Interviewer: The target is a YdhG-like domain-containing protein from Bacteroidota: MELQEIQQKLHLLLKSFVPPLRVRKESHEMFEVCGTKPVMQGKQKVDGFYFASVVPKPKDIRFYFFPIYTHPKQFETLSQAMQKCLKGKSCFHFKKMDDALINELSNMVSLGVQLYRKDNLI

The starting minibinder is: SEELRIEMEAEKQEVQETRYAEREALVARLEEEGRASEVQLSQIMKNYFFAIDDEKDKVEAAYEEMERASQ

This is the structural model for those sequences.
């Protein structure tokens, strides 16, 4: 699967949860979603609680997935293939992707949305 | 070379650990002040995760350049 196709599939996956997520940025350089409950703090408007971003790089597609950072216990049982893609605490680097990884990501995003509902972030 | 790759991975890990420690201290201070918004904290942490990933890319690029120069 080519990088552009990976990027498009990740965009479609996140869009399938809008609502209850909200698209915060949508460009060729970054696609980002957050929760729907915006807040003002001080002088600065702060759009909803961060959820995920898709960022293309020359050699891979970066998927930043905040629920794994905020609820690490709920994501302890990633497949071996998914674990190899996790580079740090909240970022996955995808150089290739198959249906198994896409299905696992779908389940992960769905769980992330459920957790955000429980936390009243959407 | 294997030595350069091991050193690169160790330096990338040190960068990550240092940045997370700095951000953890900031987050704790905001919570102590009792005025931090959870939303604002999510933006702060998002920005640092992006920055850390970018910094690790720069470390990797520097080591690839060193390896190329030493071939």
């Amino acid at each position: 699967m080519e990088l552009q196709e990976i990027q498009q599939k990740l965009h479609l996956l996140l869009k399938s949860f809008v609502p209850p997520l909200r698209v915060r940025k949508e460009s060729h350089e970054m696609f980002e979603v957050c929760g729907t409950k915006p807040v003002m703090q001080g002088k600065q408007k702060v759009d909803g609680f961060y959820f995920a971003s898709v960022v293309p790089k020359p050699k891979d597609i970066r998927f930043y997935f905040f629920p794994i950072y905020t609820h690490p216990k709920q994501f302890e049982t990633l497949s071996q293939a998914m674990q190899k893609c996790l580079k740090g605490k909240s970022c996955f680097h995808f150089k290739k992707m198959d249906d198994a990884l896409i299905n696992e990501l779908s389940n992960m995003v769905s769980l992330g949305v459920q957790l955000y509902r429980k936390d009243n972030l959407i | 070379s294997e030595e350069l790759r091991i050193e690169m991975e160790a330096e990338k890990q040190e960068v990550q650990e240092t940045r997370y420690a700095e951000r953890e201290a900031l987050v704790a201070r905001l919570e102590e002040e009792g005025r931090a918004s959870e939303v604002q904290l999510s933006q702060i942490m998002k920005n640092y995760f992006f920055a850390i990933d970018d910094e690790k890319d720069k470390v990797e690029a520097a080591y690839e350049e060193m390896e190329r120069a030493s071939q």

Designer: All structures and binding effects here are computed, not measured, and may be mistaken.

Interviewer: Binder D53 forms a salt bridge with target R62 and hydrogen bonds with target Y64 and H93. What does D53M do?

Designer: By the model, it makes binding far less likely, so the start remains the running best. No reliable pose emerges, probably because methionine supplies neither the charge nor the oxygens this polar cluster uses.

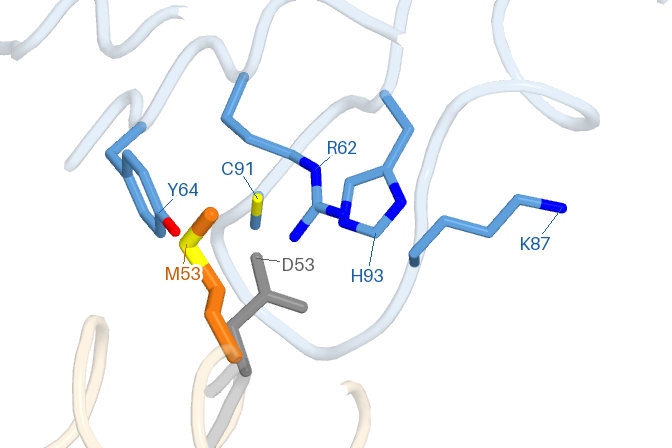
D53M is overlaid on the earlier pose, with the old side chain gray, the new one orange, and target R62, Y64, K87, C91 and H93 blue. These views use one predicted model apiece and draw its polar contacts as dashes; the text counts only contacts that most of the models share.

Interviewer: Q16, in the binder's first helix, just grazes target G88. What about Q16Y?

Designer: The predicted chance of binding is about the same, and Q16 stays. The tyrosine finds no lasting partner, so its ring seems to add nothing.

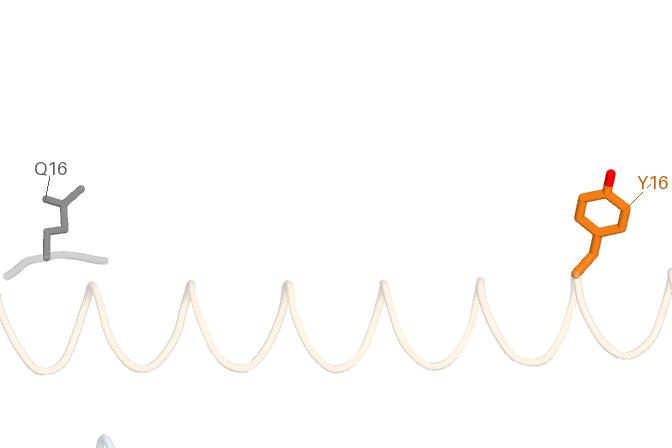
Q16Y is shown with no target residue close enough to draw.

Interviewer: On the same helix, Y20 rests against target K89. How does Y20V fare?

Designer: This variant is more likely to bind, by the model, and becomes the running best. The valine has no consistent target contact here, so contacts don't explain the gain.

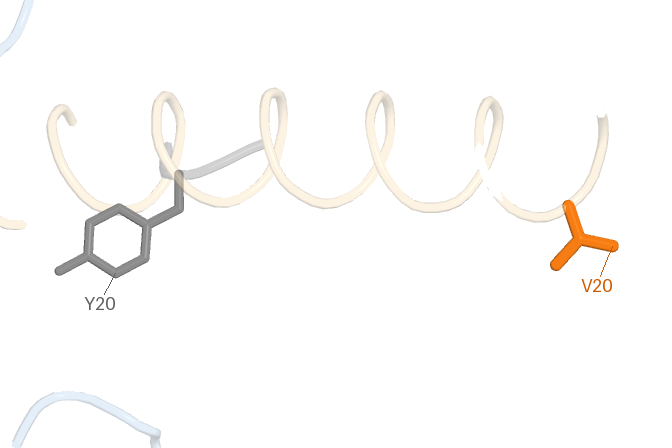
Y20V appears without target residues, none being near enough.

Interviewer: R35, in a binder loop, brushes target V39 and N120. What happens with R35G?

Designer: The model rates binding more likely, and G35 is carried forward with V20. Glycine makes no stable contact with the target; its backbone freedom may suit the turn between the helices.

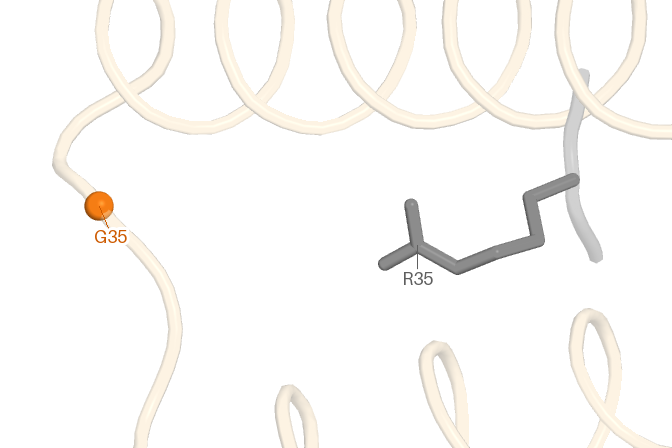
R35G is shown with no target residue in drawing range.

Interviewer: M45, in the binder's second helix, lies against target F66 and Y69. And M45Q?

Designer: Predicted binding becomes far less likely, so M45 stays. The model cannot place this variant with confidence. A polar amide is presumably a poor substitute for methionine against these aromatic rings.

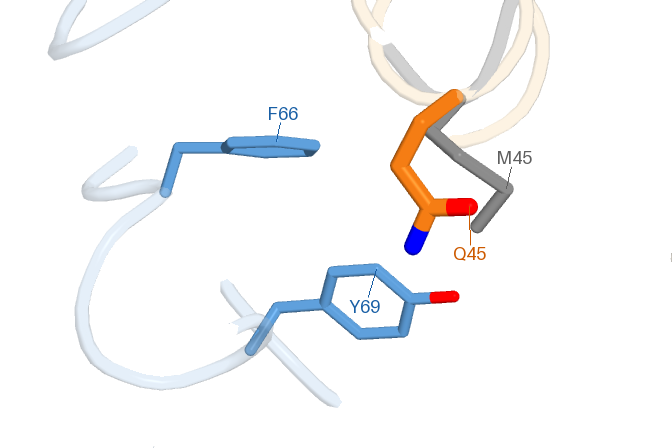
M45Q is overlaid on the earlier pose beside target F66 and Y69.

Interviewer: Binder K46 forms a salt bridge with target E32 and touches target Y50, but sits near the target's positive R24. What does K46I give?

Designer: A variant far less likely to bind, by the model, which is dropped. Its pose is uncertain. Losing the salt bridge may cost more than removing the repulsion saves.

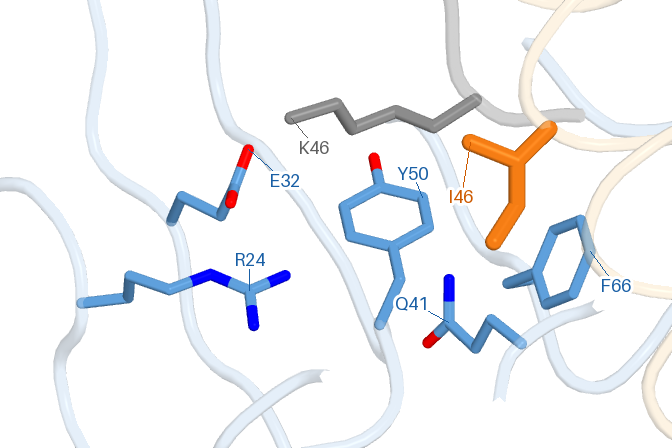
K46I is shown among target R24, E32, Q41, Y50 and F66.

Interviewer: Binder F50 nestles against target M30, S53 and Y64. What about F50K?

Designer: The model finds binding far less likely, and F50 is kept. There is no dependable pose, perhaps because lysine brings a charge into a largely nonpolar patch.

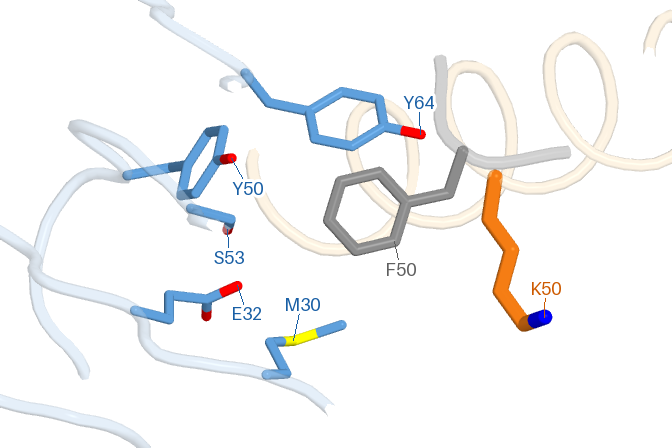
F50K is overlaid on the earlier pose near target M30, E32, Y50, S53 and Y64.

Interviewer: And the opposite charge against that patch, F50D?

Designer: It too is predicted far less likely to bind and is set aside. Again no clear pose forms. With both charges failing, the patch appears to need the ring's nonpolar bulk.

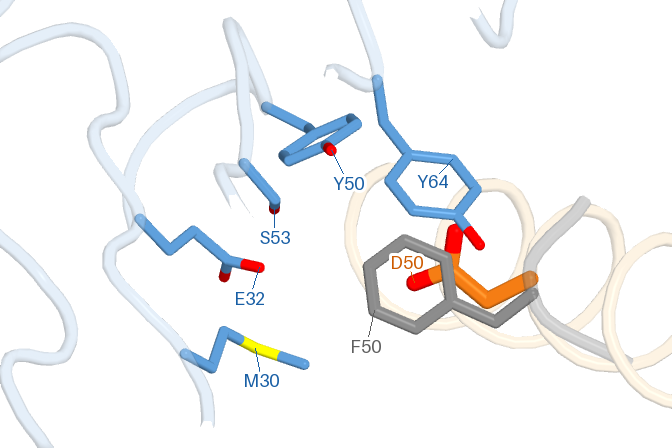
F50D is overlaid on the earlier pose near target M30, E32, Y50, S53 and Y64.

Interviewer: E38, early in the binder's second helix, leans on target F49. How does E38M do?

Designer: Binding is less likely, by the model, so E38 remains. Methionine still meets target F49, while binder V20 gains contact with target K89 and binder K56 hydrogen bonds to the target's K87 backbone. These contacts don't account for the decline.

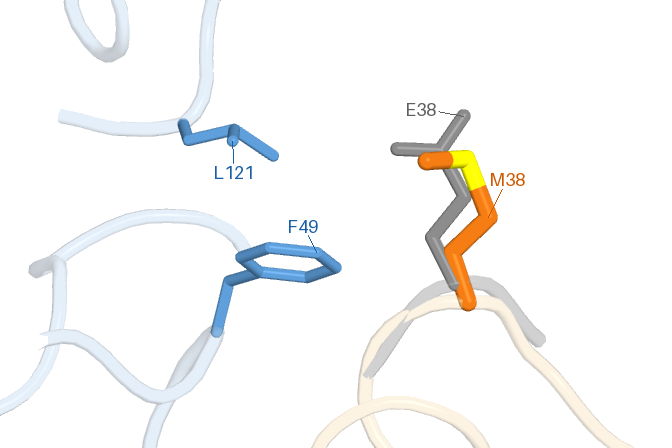
E38M is shown beside target F49 and L121.

Interviewer: Back at binder K46, the partner of target E32, what does K46M do?

Designer: It leaves the design far less likely to bind in the prediction, and lysine stays. No trustworthy pose results. Methionine roughly preserves lysine's long, unbranched shape, which points to the missing charge as the cause.

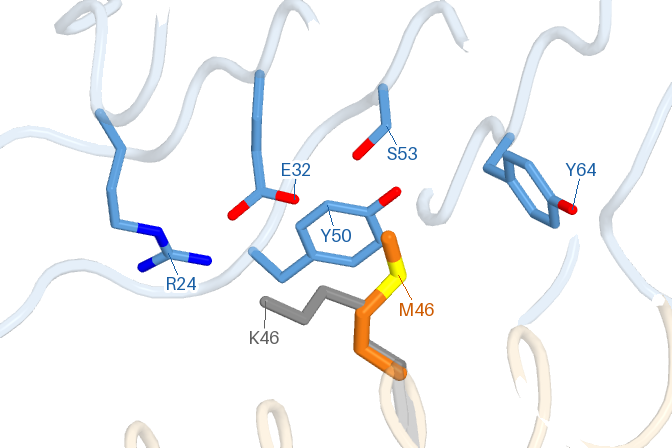
K46M is overlaid on the earlier pose among target R24, E32, Y50, S53 and Y64.

Interviewer: R23, in the binder's first helix, has no regular contact with the target. What comes of R23M?

Designer: By the model, this variant is far more likely to bind, and it becomes the running best. M23 settles against target Y69, which binder M45 stops touching. Binder E24 gains a hydrogen bond to that tyrosine, and binder K56 gains one to the target's K87 backbone. A flexible nonpolar side chain plausibly suits the ring and helps the first helix engage.

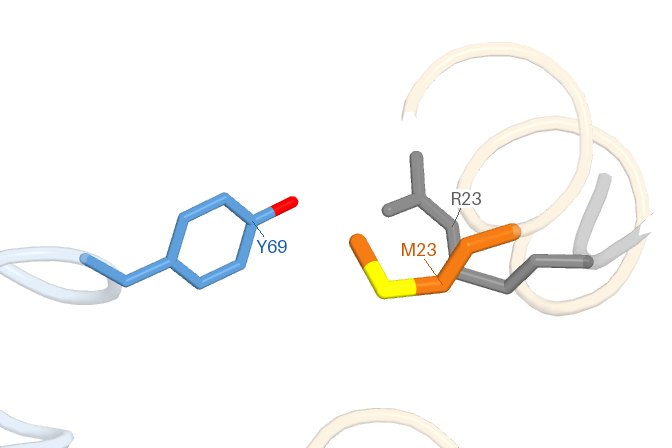
R23M is shown next to target Y69.

Interviewer: Binder S42 fits against target F49, Y50 and F66, and hydrogen bonds to the Y50 backbone. What about S42Q?

Designer: The model judges it less likely to bind, so serine stays. Glutamine keeps those contacts, binder M45 regains target Y69, and binder E64 pairs with target K59. However, binder V39 loses target D47 and G48, and binder Q43 loses its hydrogen bond to target R24. The longer side chain may shift the second helix.

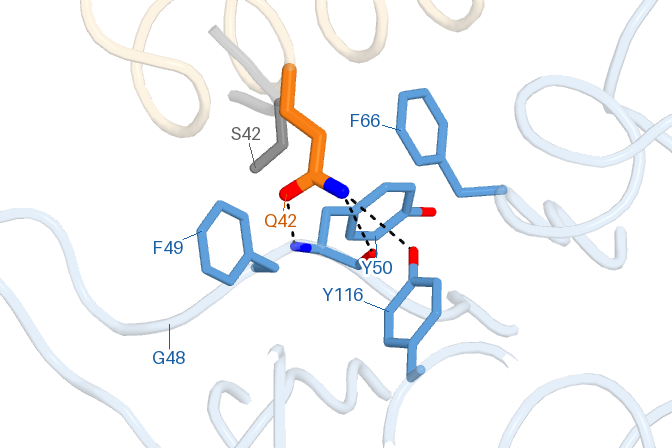
S42Q is shown among target G48, F49, Y50, F66 and Y116.

Interviewer: Binder E24 now hydrogen bonds to target Y69. How does E24L turn out?

Designer: Less likely to bind, by the model, and the replacement is not kept. Leucine only skims the tyrosine, and binder M23 loses its contact there too. The hydrogen bond may hold the ring and the methionine together.

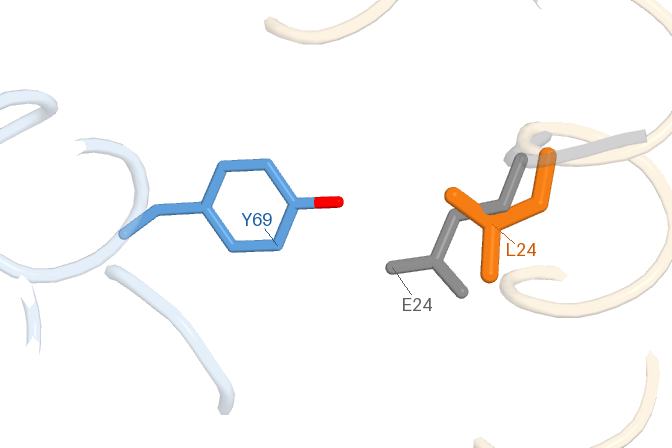
E24L is shown next to target Y69.

Interviewer: Binder K46 still touches target E32 and Y50. What happens with K46Y?

Designer: The predicted likelihood of binding falls sharply, leaving the running best as it is. The pose is unresolved. Branched, flexible and aromatic replacements all fail here, probably because none can pair with the charge of target E32.

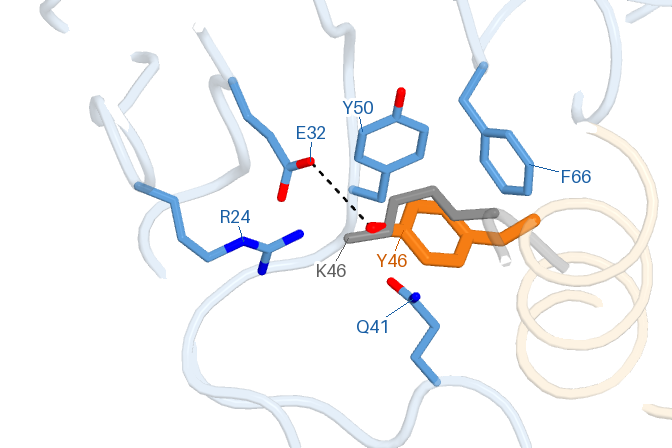
K46Y is shown among target R24, E32, Q41, Y50 and F66.

Interviewer: In the running best, binder Q16 sits against target G88. And Q16H?

Designer: That variant is less likely to bind, by the model, so glutamine remains. Histidine keeps the contact and binder M45 regains target Y69, which leaves the drop unexplained.

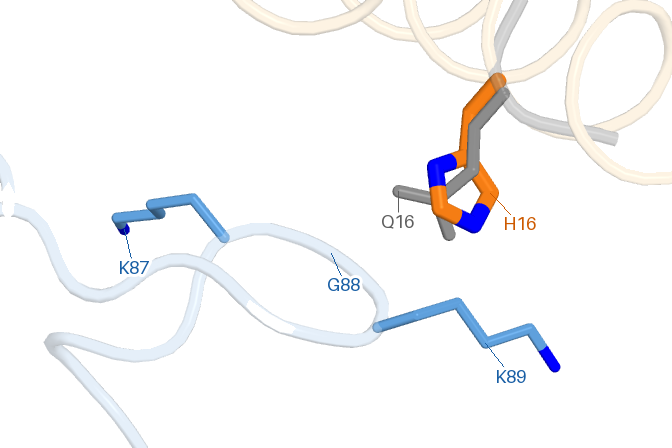
Q16H is shown by target K87, G88 and K89.

Interviewer: D54, on the binder's second helix, forms a salt bridge with target K57. What does D54E do?

Designer: The model sees binding as about equally likely, and D54 stays. Glutamate hardly touches the lysine, suggesting that a close salt bridge is dispensable, at least while the negative charge remains.

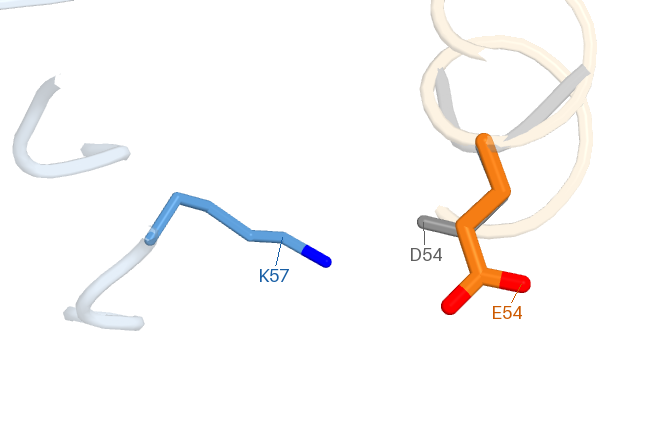
D54E is shown beside target K57.

Interviewer: And D54Y, facing that same target lysine?

Designer: Binding becomes far less likely, by the model, and the variant is discarded. It has no convincing pose. Since glutamate is tolerated, the cause could be the lost charge, the ring's bulk, or both.

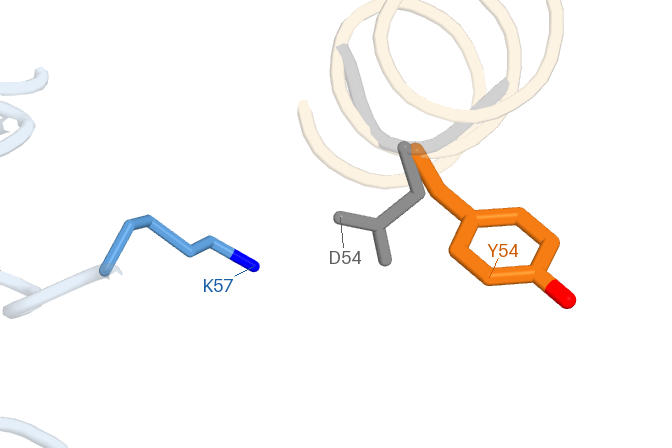
D54Y is overlaid on the earlier pose beside target K57.

Interviewer: Returning to binder E38, against target F49, what about E38D?

Designer: The predicted chance of binding barely moves, so E38 is retained. Aspartate keeps the contact. Given the methionine result, an acidic side chain may matter more here than length.

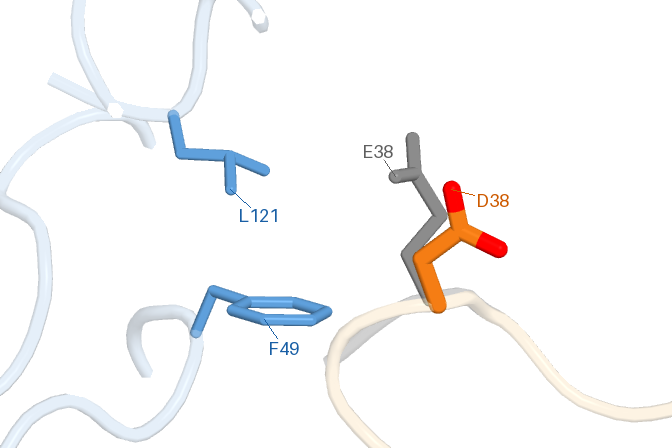
E38D is shown beside target F49 and L121.

Interviewer: Which design ranks highest overall?

Designer: The one carrying Y20V/R35G/R23M. By the model, it is far more likely to bind than the start, and its interface is confidently predicted. Its sequence is: SEELRIEMEAEKQEVQETRVAEMEALVARLEEEGGASEVQLSQIMKNYFFAIDDEKDKVEAAYEEMERASQ

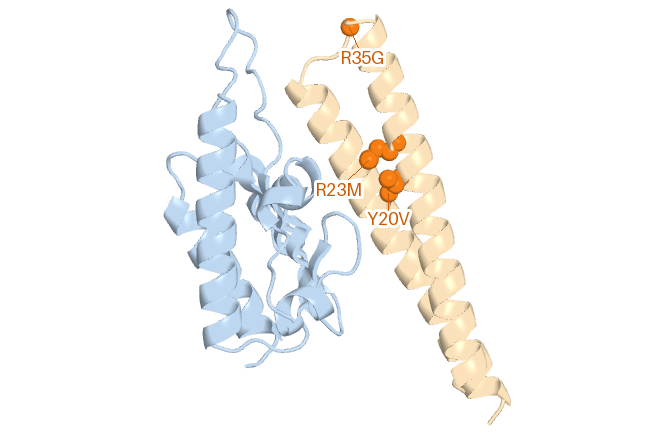
The whole complex shows the target pale blue and the binder pale orange, with Y20V/R35G/R23M as orange spheres.

Interviewer: What does this target want from a binder?

Designer: The predictions favor an interface carried by the binder's second helix, with nonpolar side chains on the target's aromatic surface: M45 against target F66, and F50 against target M30 and Y64. Binder F49 also lies on target F66 and Y69, though no variant tests it. Around these, they favor matched charges, with binder K46 facing target E32 and binder D53 facing target R62. Either acid serves at binder positions 38 and 54, and a small serine suits position 42.

On the first helix, they favor nonpolar M23 and hydrogen-bonding E24, both meeting target Y69. Binder V20 and the loop's G35 are also preferred, for less clear reasons.

They argue against removing the charge at binder positions 38, 46, 53 or 54, adding a charge at 50, or placing glutamine at 42 or 45, leucine at 24 or histidine at 16.